Q: How does a binder grip a site that is part helix, with polar and hydrophobic side chains intermixed, and part β-strand, with backbone groups available for hydrogen bonding? That is the problem posed by the hydrogenase nickel incorporation protein HypA/HybF from Bacillota.

The target: MHDTHLIEKIYQSIVTLCKQNSIVKINEINIEVDEGSHIDGPHLLSHLKDRDSEMFGDWTVINVERKPYAKLTAVIKSIDGDGCE

The starting nanobody: EVQLLESGGGEVQPGGSLRLSCAASGFTFSDYVMSWYRQAPGKQREWVSTITSAANIFYAESVKGRFTISRDNAKNTLYLQMSSLRAEDTAVYYCAAGDADVAILIPPPDAFMDYWGQGTLVTVKP

The predicted pose of the binder on its target:
Amino acid sequence: MHDTHLIEKIYQSIVTLCKQNSIVKINEINIEVDEGSHIDGPHLLSHLKDRDSEMFGDWTVINVERKPYAKLTAVIKSIDGDGCE
Amino acid sequence: EVQLLESGGGEVQPGGSLRLSCAASGFTFSDYVMSWYRQAPGKQREWVSTITSAANIFYAESVKGRFTISRDNAKNTLYLQMSSLRAEDTAVYYCAAGDADVAILIPPPDAFMDYWGQGTLVTVKP
């Protein structure tokens, strides 16, 4: 299922970026997806919370914009979060 | 056998320009997402730029406006035109290819790249 597969890849990429930048709690994500995607903010947040309820929660804002990208394309434009300190 | 062979690295003065090339073989080049990464001494490898099979182009903020990625599918070659070079651009530059049939994430994590070149050194002199 391409939406589930894309969501898992998005999660893995966010986790990698957070580790590289010492982010442990995410306040806002700005993401772009291809025009054919069924991913939206609430859908993505639900999946992310299921995977990591400490990093993502009801405080997390996910902004999704659609762009004329190739199928199964997601671009993480920015992550705003809190570090370990 | 898949090969990615970078070339065009060298020494250059600040403010100078270089063009890197990456010659690809052993896979259907036009179907792949192509990226440049770089690794400065003592630092983690960082993403520089990506061009998708549909020619969508993305840059790391640190190089936007100074670097231009392009591809020539007829020649199976990826390019990186670097201008306004700075000391912090000194690094080994790597060409990488990721299968476009898998999800395309920008910036692409290293683990999502199927093939890597050996690297070409760019040194920006003080």

A: The starting design lays its CDR3 along the strand. Binder Ile104 and Ile106 form backbone hydrogen bonds with target Leu72, Ala74 and Ile76, while neighbouring side chains face the helix around target Lys9. CDR2 rests against target Tyr69 and Val75. Numbering is sequential along each chain, with no antibody scheme. All structures and effects on binding here are computed, and none is measured.

Q: Each candidate is built on the best design so far, the template, and compared with it. What does Ala54Leu/Leu105Ile do?

A: It comes out ahead in the prediction and becomes the template. In CDR2, alanine only grazes target Ala70, whereas the longer leucine packs against it. In CDR3, Ile105 keeps target Lys9 and Ile10 but gives up Ser13 in this model. Better hydrophobic coverage of Ala70 may help, though the two substitutions cannot be separated.

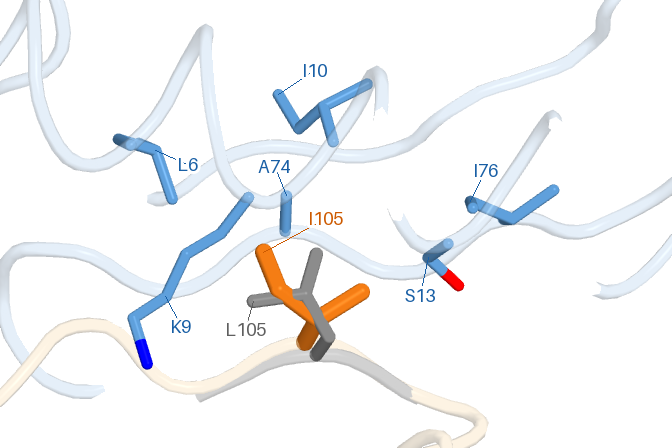
Leu105Ile near target Lys9, Ile10 and Ser13, with the old side chain gray, the new one orange and target residues blue. Dashes in these pictures mark polar contacts in a single prediction; a bond that most other predictions lack is treated as absent in the text.

Q: What about Phe58Lys/Ile106Met?

A: It scores far below the template. Phe58 in CDR2 covers target Tyr69 and Val75, and Ile106 pairs with the strand while also touching Val75. The candidate cannot be placed reliably. Plausibly, lysine's charge suits that hydrophobic patch poorly, and methionine supports a strand less well than β-branched isoleucine.

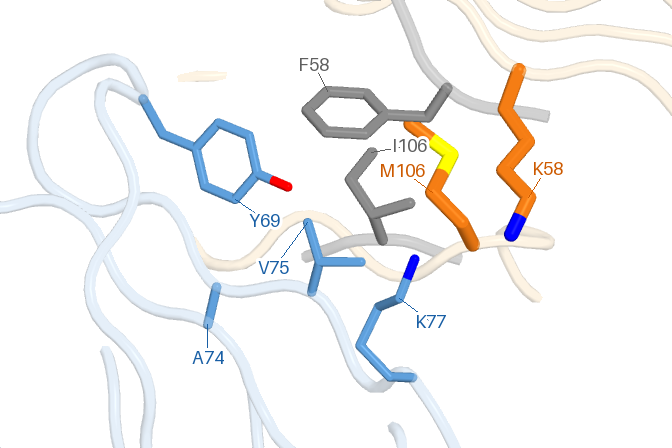
Phe58Lys/Ile106Met beside target Tyr69, Ala74, Val75 and Lys77.

Q: Asn56Trp/Pro107Phe puts an aromatic ring in both CDR2 and CDR3. How does it fare?

A: It gives a large predicted loss. In the template, Asn56 hydrogen-bonds to the backbone of target Ala70, and Pro107 brushes target Ser13, Leu17 and Ile76. No dependable pose emerges with the rings, so a lost hydrogen bond and crowding are only possible explanations.

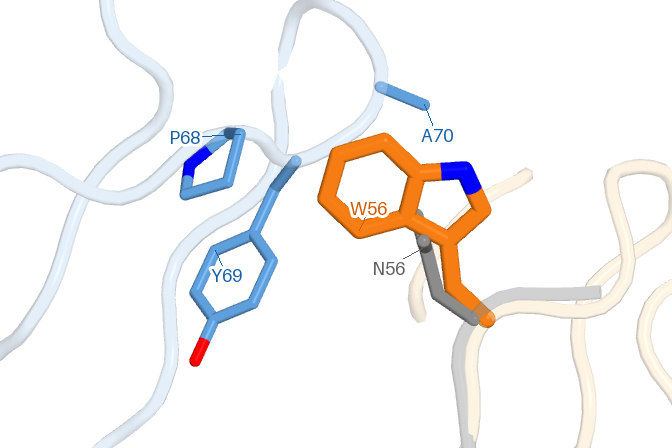
Asn56Trp overlaid on the template's pose, near target Pro68, Tyr69 and Ala70.

Q: And Ala103Met/Ile105Trp, on the helix-facing side of CDR3?

A: Predicted affinity is lower. The original pair covers target Leu6, Lys9 and Ile10. In the candidate the pose shifts: Met103 skims target Thr73 and Ala74, Trp105 lies against Ile76, and binder Ile104 loses its packing on Thr73. The larger pair seems not to fit against the helix.

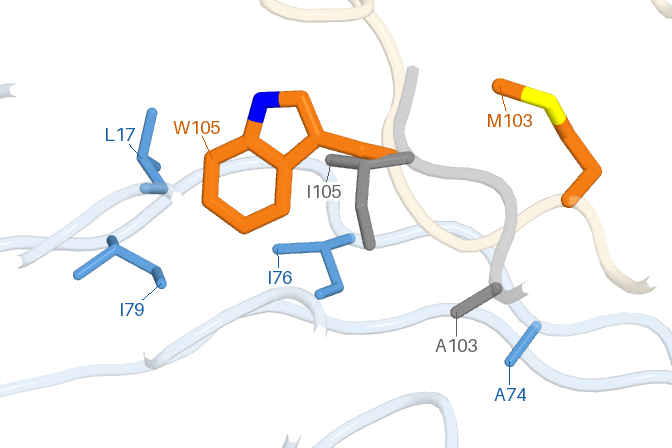
Ala103Met/Ile105Trp near target Leu17, Ala74 and Ile76, with the template overlaid on the candidate's pose.

Q: What happens with Ala103Glu/Pro107His?

A: It comes out far behind in the prediction. Ala103 sits against target Leu6 and Lys9, and Pro107 lies lightly by Leu17. Glutamate could in principle pair with that lysine, but there is no trustworthy pose to support this. Two larger, polar groups may be hard to accommodate beside the leucines.

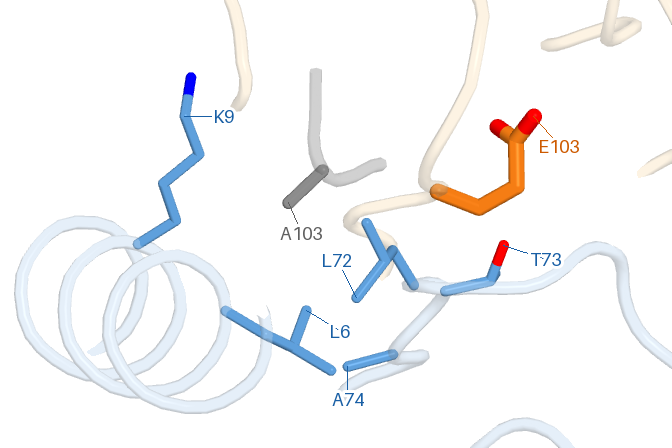
Ala103Glu overlaid on the template's pose, among target Leu6, Lys9 and Leu72.

Q: Leu54Val/Val102Ile removes a carbon in CDR2 and adds one in CDR3. What follows?

A: The pair is predicted to be deleterious. Leu54 contacts target Ala70 and Val102 contacts target Lys9, but where their replacements sit is uncertain. Valine may lack leucine's reach, although the contacts cannot settle the cause.

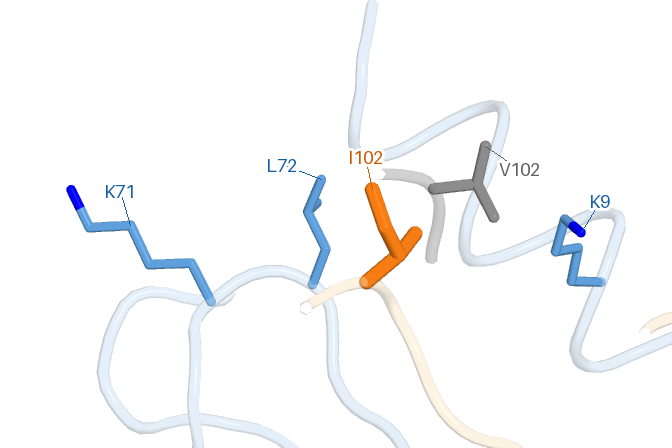
Val102Ile overlaid on the template's pose, near target Lys9, Lys71 and Leu72.

Q: How about Leu54Tyr/Pro107Leu?

A: Predicted affinity is much lower. The candidate replaces the leucine on target Ala70 and the proline near target Leu17, and has no reliable pose. Phenylalanine, histidine and leucine at 107 all accompany large losses, which suggests that proline's ring shapes the loop, though each comes with a second substitution.

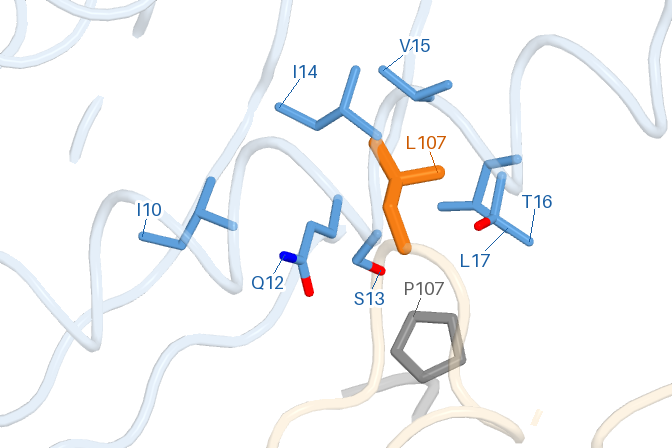
Pro107Leu overlaid on the template's pose, beside target Ser13, Thr16 and Leu17.

Q: What does Ile105Phe/Phe112His do in CDR3?

A: It scores below the template. Both original residues lean on target Lys9, and Ile105 also meets Ile10. The new arrangement is unresolved. A ring may be too bulky at 105, as tryptophan may be, and histidine offers the lysine's hydrocarbon stem a less hydrophobic partner.

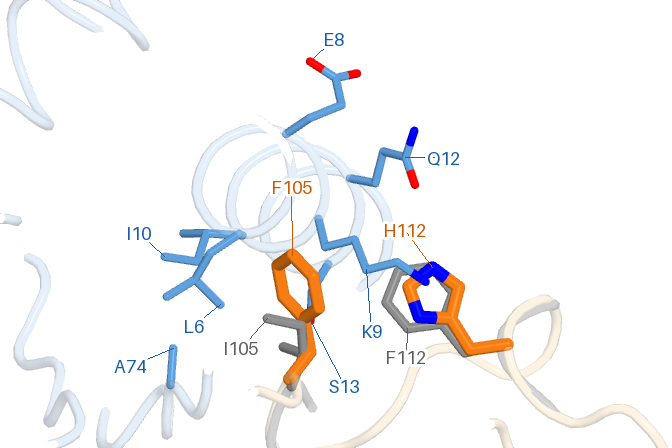
Ile105Phe/Phe112His overlaid on the template's pose, near target Lys9, Ile10 and Gln12.

Q: And Phe58Leu/Ile104Val?

A: That is a predicted loss. Leu58 retains target Val75 but loses Tyr69, which phenylalanine reaches. Val104 preserves both the backbone bonds to target Leu72 and Ala74 and the packing on Thr73. The missing aromatic contact is therefore the likelier cause.

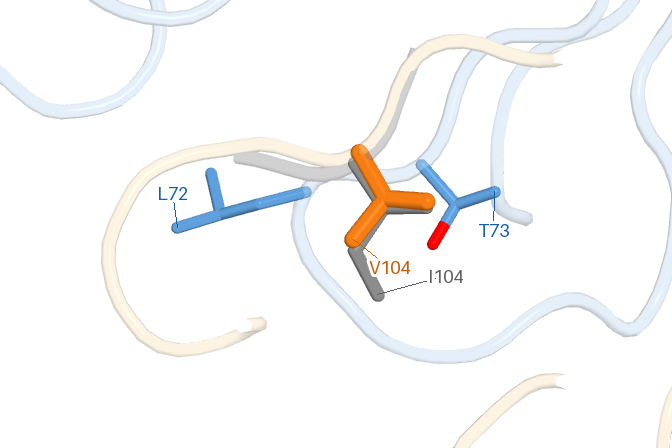
Ile104Val beside target Leu72 and Thr73.

Q: What if the same valine comes in Ala103Pro/Ile104Val?

A: This candidate scores above the template, and both substitutions are carried forward. Pro103 keeps alanine's contacts with target Leu6 and Lys9 and adds His5 and Leu72. Val104 holds its backbone bonds, though it leaves Thr73, and binder Pro109 gains target Thr16. Proline's compact ring probably fills the space between helix and loop while stiffening CDR3, but it is not tested alone.

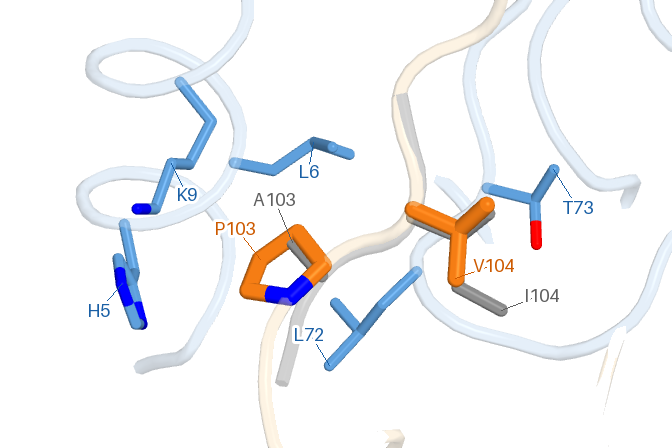
Ala103Pro/Ile104Val among target His5, Leu6, Lys9, Leu72 and Thr73.

Q: How does Pro103Ser/Ile106Leu compare?

A: It is predicted to be strongly deleterious. Ser103 hydrogen-bonds to target Lys9 but surrenders all of proline's packing. Leu106 keeps the strand pairing and target Val75, while binder Ile105 loses a contact it makes with target Ser13 in this template. The new hydrogen bond apparently cannot replace a snug nonpolar fit.

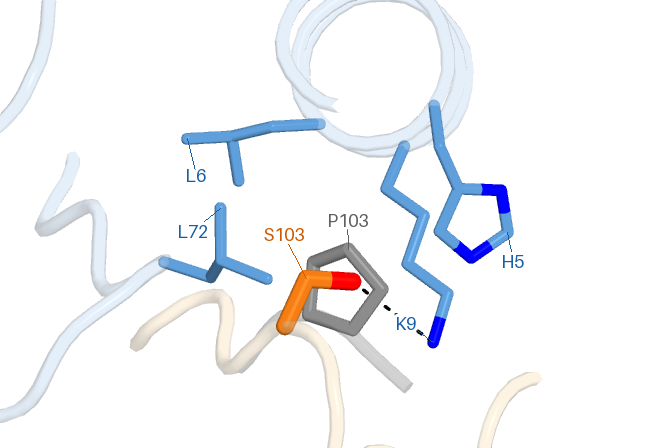
Pro103Ser with target His5, Leu6, Lys9 and Leu72.

Q: What about Gly98Gln/Pro109Leu, both in CDR3?

A: Predicted affinity is higher, making this the new template. Leu109 keeps target Ser13 and Thr16 and extends to Gln12. Gln98 just reaches target Lys9, where glycine has no steady contact, and binder Pro103 gains a backbone hydrogen bond to that lysine. Leucine may help by covering the carbon portions of these polar helix residues, though glutamine could contribute too.

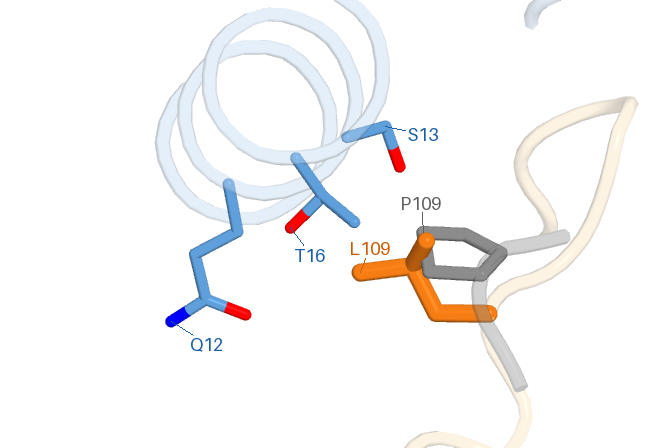
Pro109Leu against target Gln12, Ser13 and Thr16.

Q: What is the outcome for Asp101Glu/Pro103Arg?

A: It falls far behind in the prediction. Asp101 only skims target Lys71 and Leu72, and glutamate skims Leu72 alone. Arg103 still touches target His5, Leu6 and Leu72, but loses both packing and the hydrogen bond with Lys9. A long, positive side chain is plausibly a poor neighbour for that lysine.

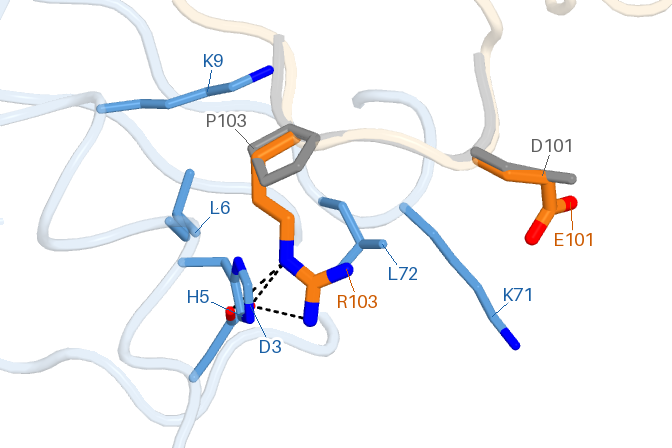
Asp101Glu/Pro103Arg near target His5, Leu6, Lys9, Lys71 and Leu72.

Q: And Ala55Gly/Leu109Ile?

A: It scores below the template. Position 55 in CDR2 has no steady target contact either way. Ile109 retains only target Thr16, losing Gln12 and Ser13. Branching closer to the backbone seems to cover the helix less well, and glycine might also loosen CDR2.

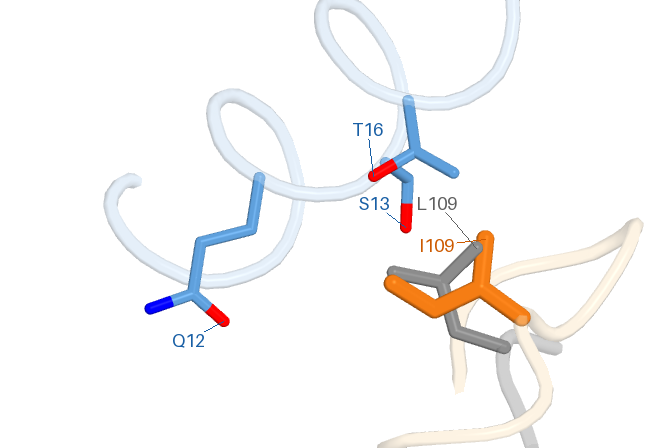
Leu109Ile beside target Gln12, Ser13 and Thr16.

Q: How does Leu109Asn/Phe112Leu fare?

A: The result is a predicted loss. Asparagine resembles leucine in shape but is polar, and makes no lasting contact with the helix. Leu112 only grazes target Lys9, whereas phenylalanine covers Lys9 and Gln12. Binder Pro103 also loses its hydrogen bond to Lys9, suggesting that these contacts support one another.

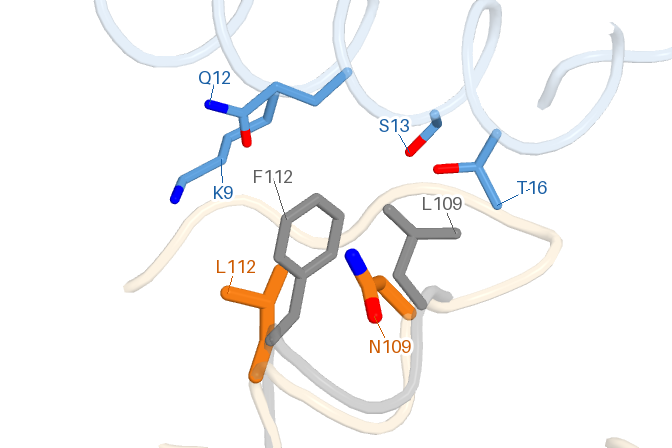
Leu109Asn/Phe112Leu near target Lys9, Gln12, Ser13 and Thr16.

Q: What does Asn56Ser/Leu109Lys do?

A: Predicted affinity drops sharply. In this template, Asn56 hydrogen-bonds to the backbone of target Pro68 and Ala70 and rests on Tyr69. Serine, presumably too short, does none of this. Lys109 keeps target Gln12 and Thr16 but loses Ser13. Either substitution could contribute.

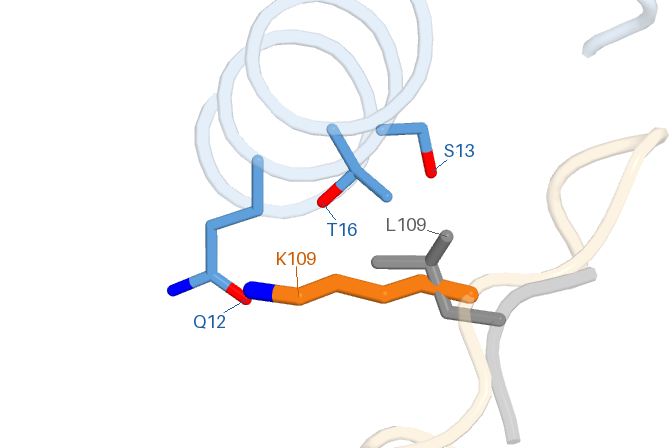
Leu109Lys alongside target Gln12, Ser13 and Thr16.

Q: And Pro103Lys/Leu109Pro?

A: It scores far below the template, with no credible pose. It removes the proline nestled against target His5, Leu6, Lys9 and Leu72, and the leucine that reaches Gln12. Earlier templates accommodate Pro109, so suspicion falls mainly on placing a lysine beside target Lys9.

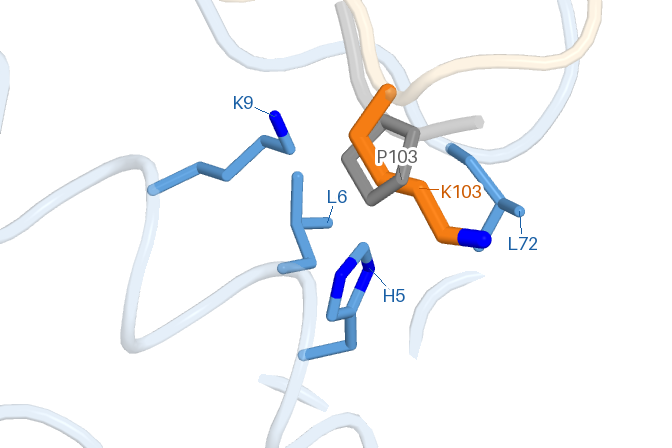
Pro103Lys among target His5, Leu6, Lys9 and Leu72.

Q: What about Leu54Phe/Phe112Tyr?

A: It is predicted to be about neutral, so the template stays. Phe54 contacts target Ala70 as leucine does. Tyr112 remains against target Lys9 and hydrogen-bonds to its backbone and to Ser13, but loses Gln12. The new bonds may merely offset that loss and the cost of removing water from the hydroxyl.

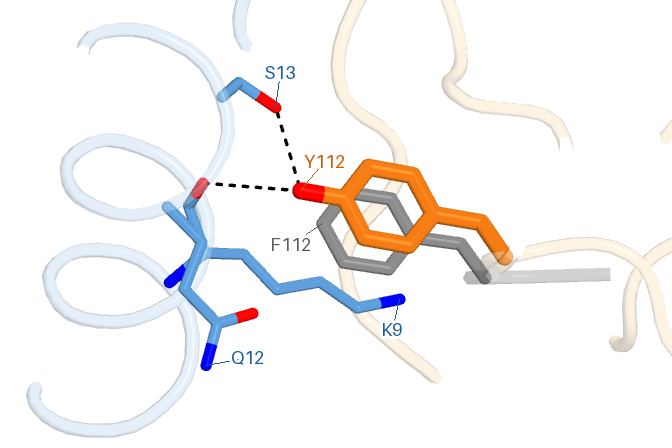
Phe112Tyr with target Lys9, Gln12 and Ser13.

Q: Which design is best overall?

A: The one carrying Ala54Leu/Gly98Gln/Ala103Pro/Ile104Val/Leu105Ile/Pro109Leu. It comes out far ahead of the start in the prediction, and its interface is modelled with confidence.

Its sequence: EVQLLESGGGEVQPGGSLRLSCAASGFTFSDYVMSWYRQAPGKQREWVSTITSLANIFYAESVKGRFTISRDNAKNTLYLQMSSLRAEDTAVYYCAAQDADVPVIIPPLDAFMDYWGQGTLVTVKP

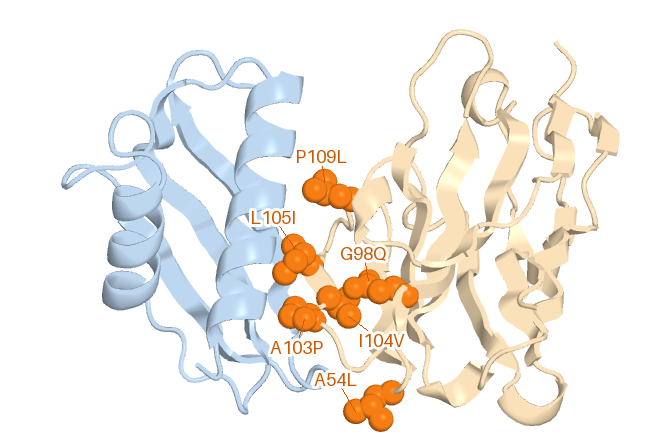
The final complex, with the target pale blue, the binder pale orange and side chains that differ from the start as orange spheres.

Q: What does this target want from a binder?

A: The predictions favor a CDR3 that pairs with the strand and covers the helix with closely fitting nonpolar groups. Binder Val104 and Ile106, both β-branched, supply backbone bonds to target Leu72, Ala74 and Ile76. Facing the helix, the preferred set is a compact proline at 103, an aliphatic residue at 105, proline at 107, leucine at 109, and phenylalanine or possibly tyrosine at 112. In CDR2, it is a sizeable hydrophobe at 54 for target Ala70, asparagine at 56 for the target loop's backbone, and an aromatic ring at 58 across target Tyr69 and Val75.

They disfavor charged or long side chains at 103, large rings at 105, replacing Pro107, and polar or β-branched residues at 109. Because the substitutions come in pairs, these preferences are inferences, but together they argue against trading close packing for an extra hydrogen bond or charge.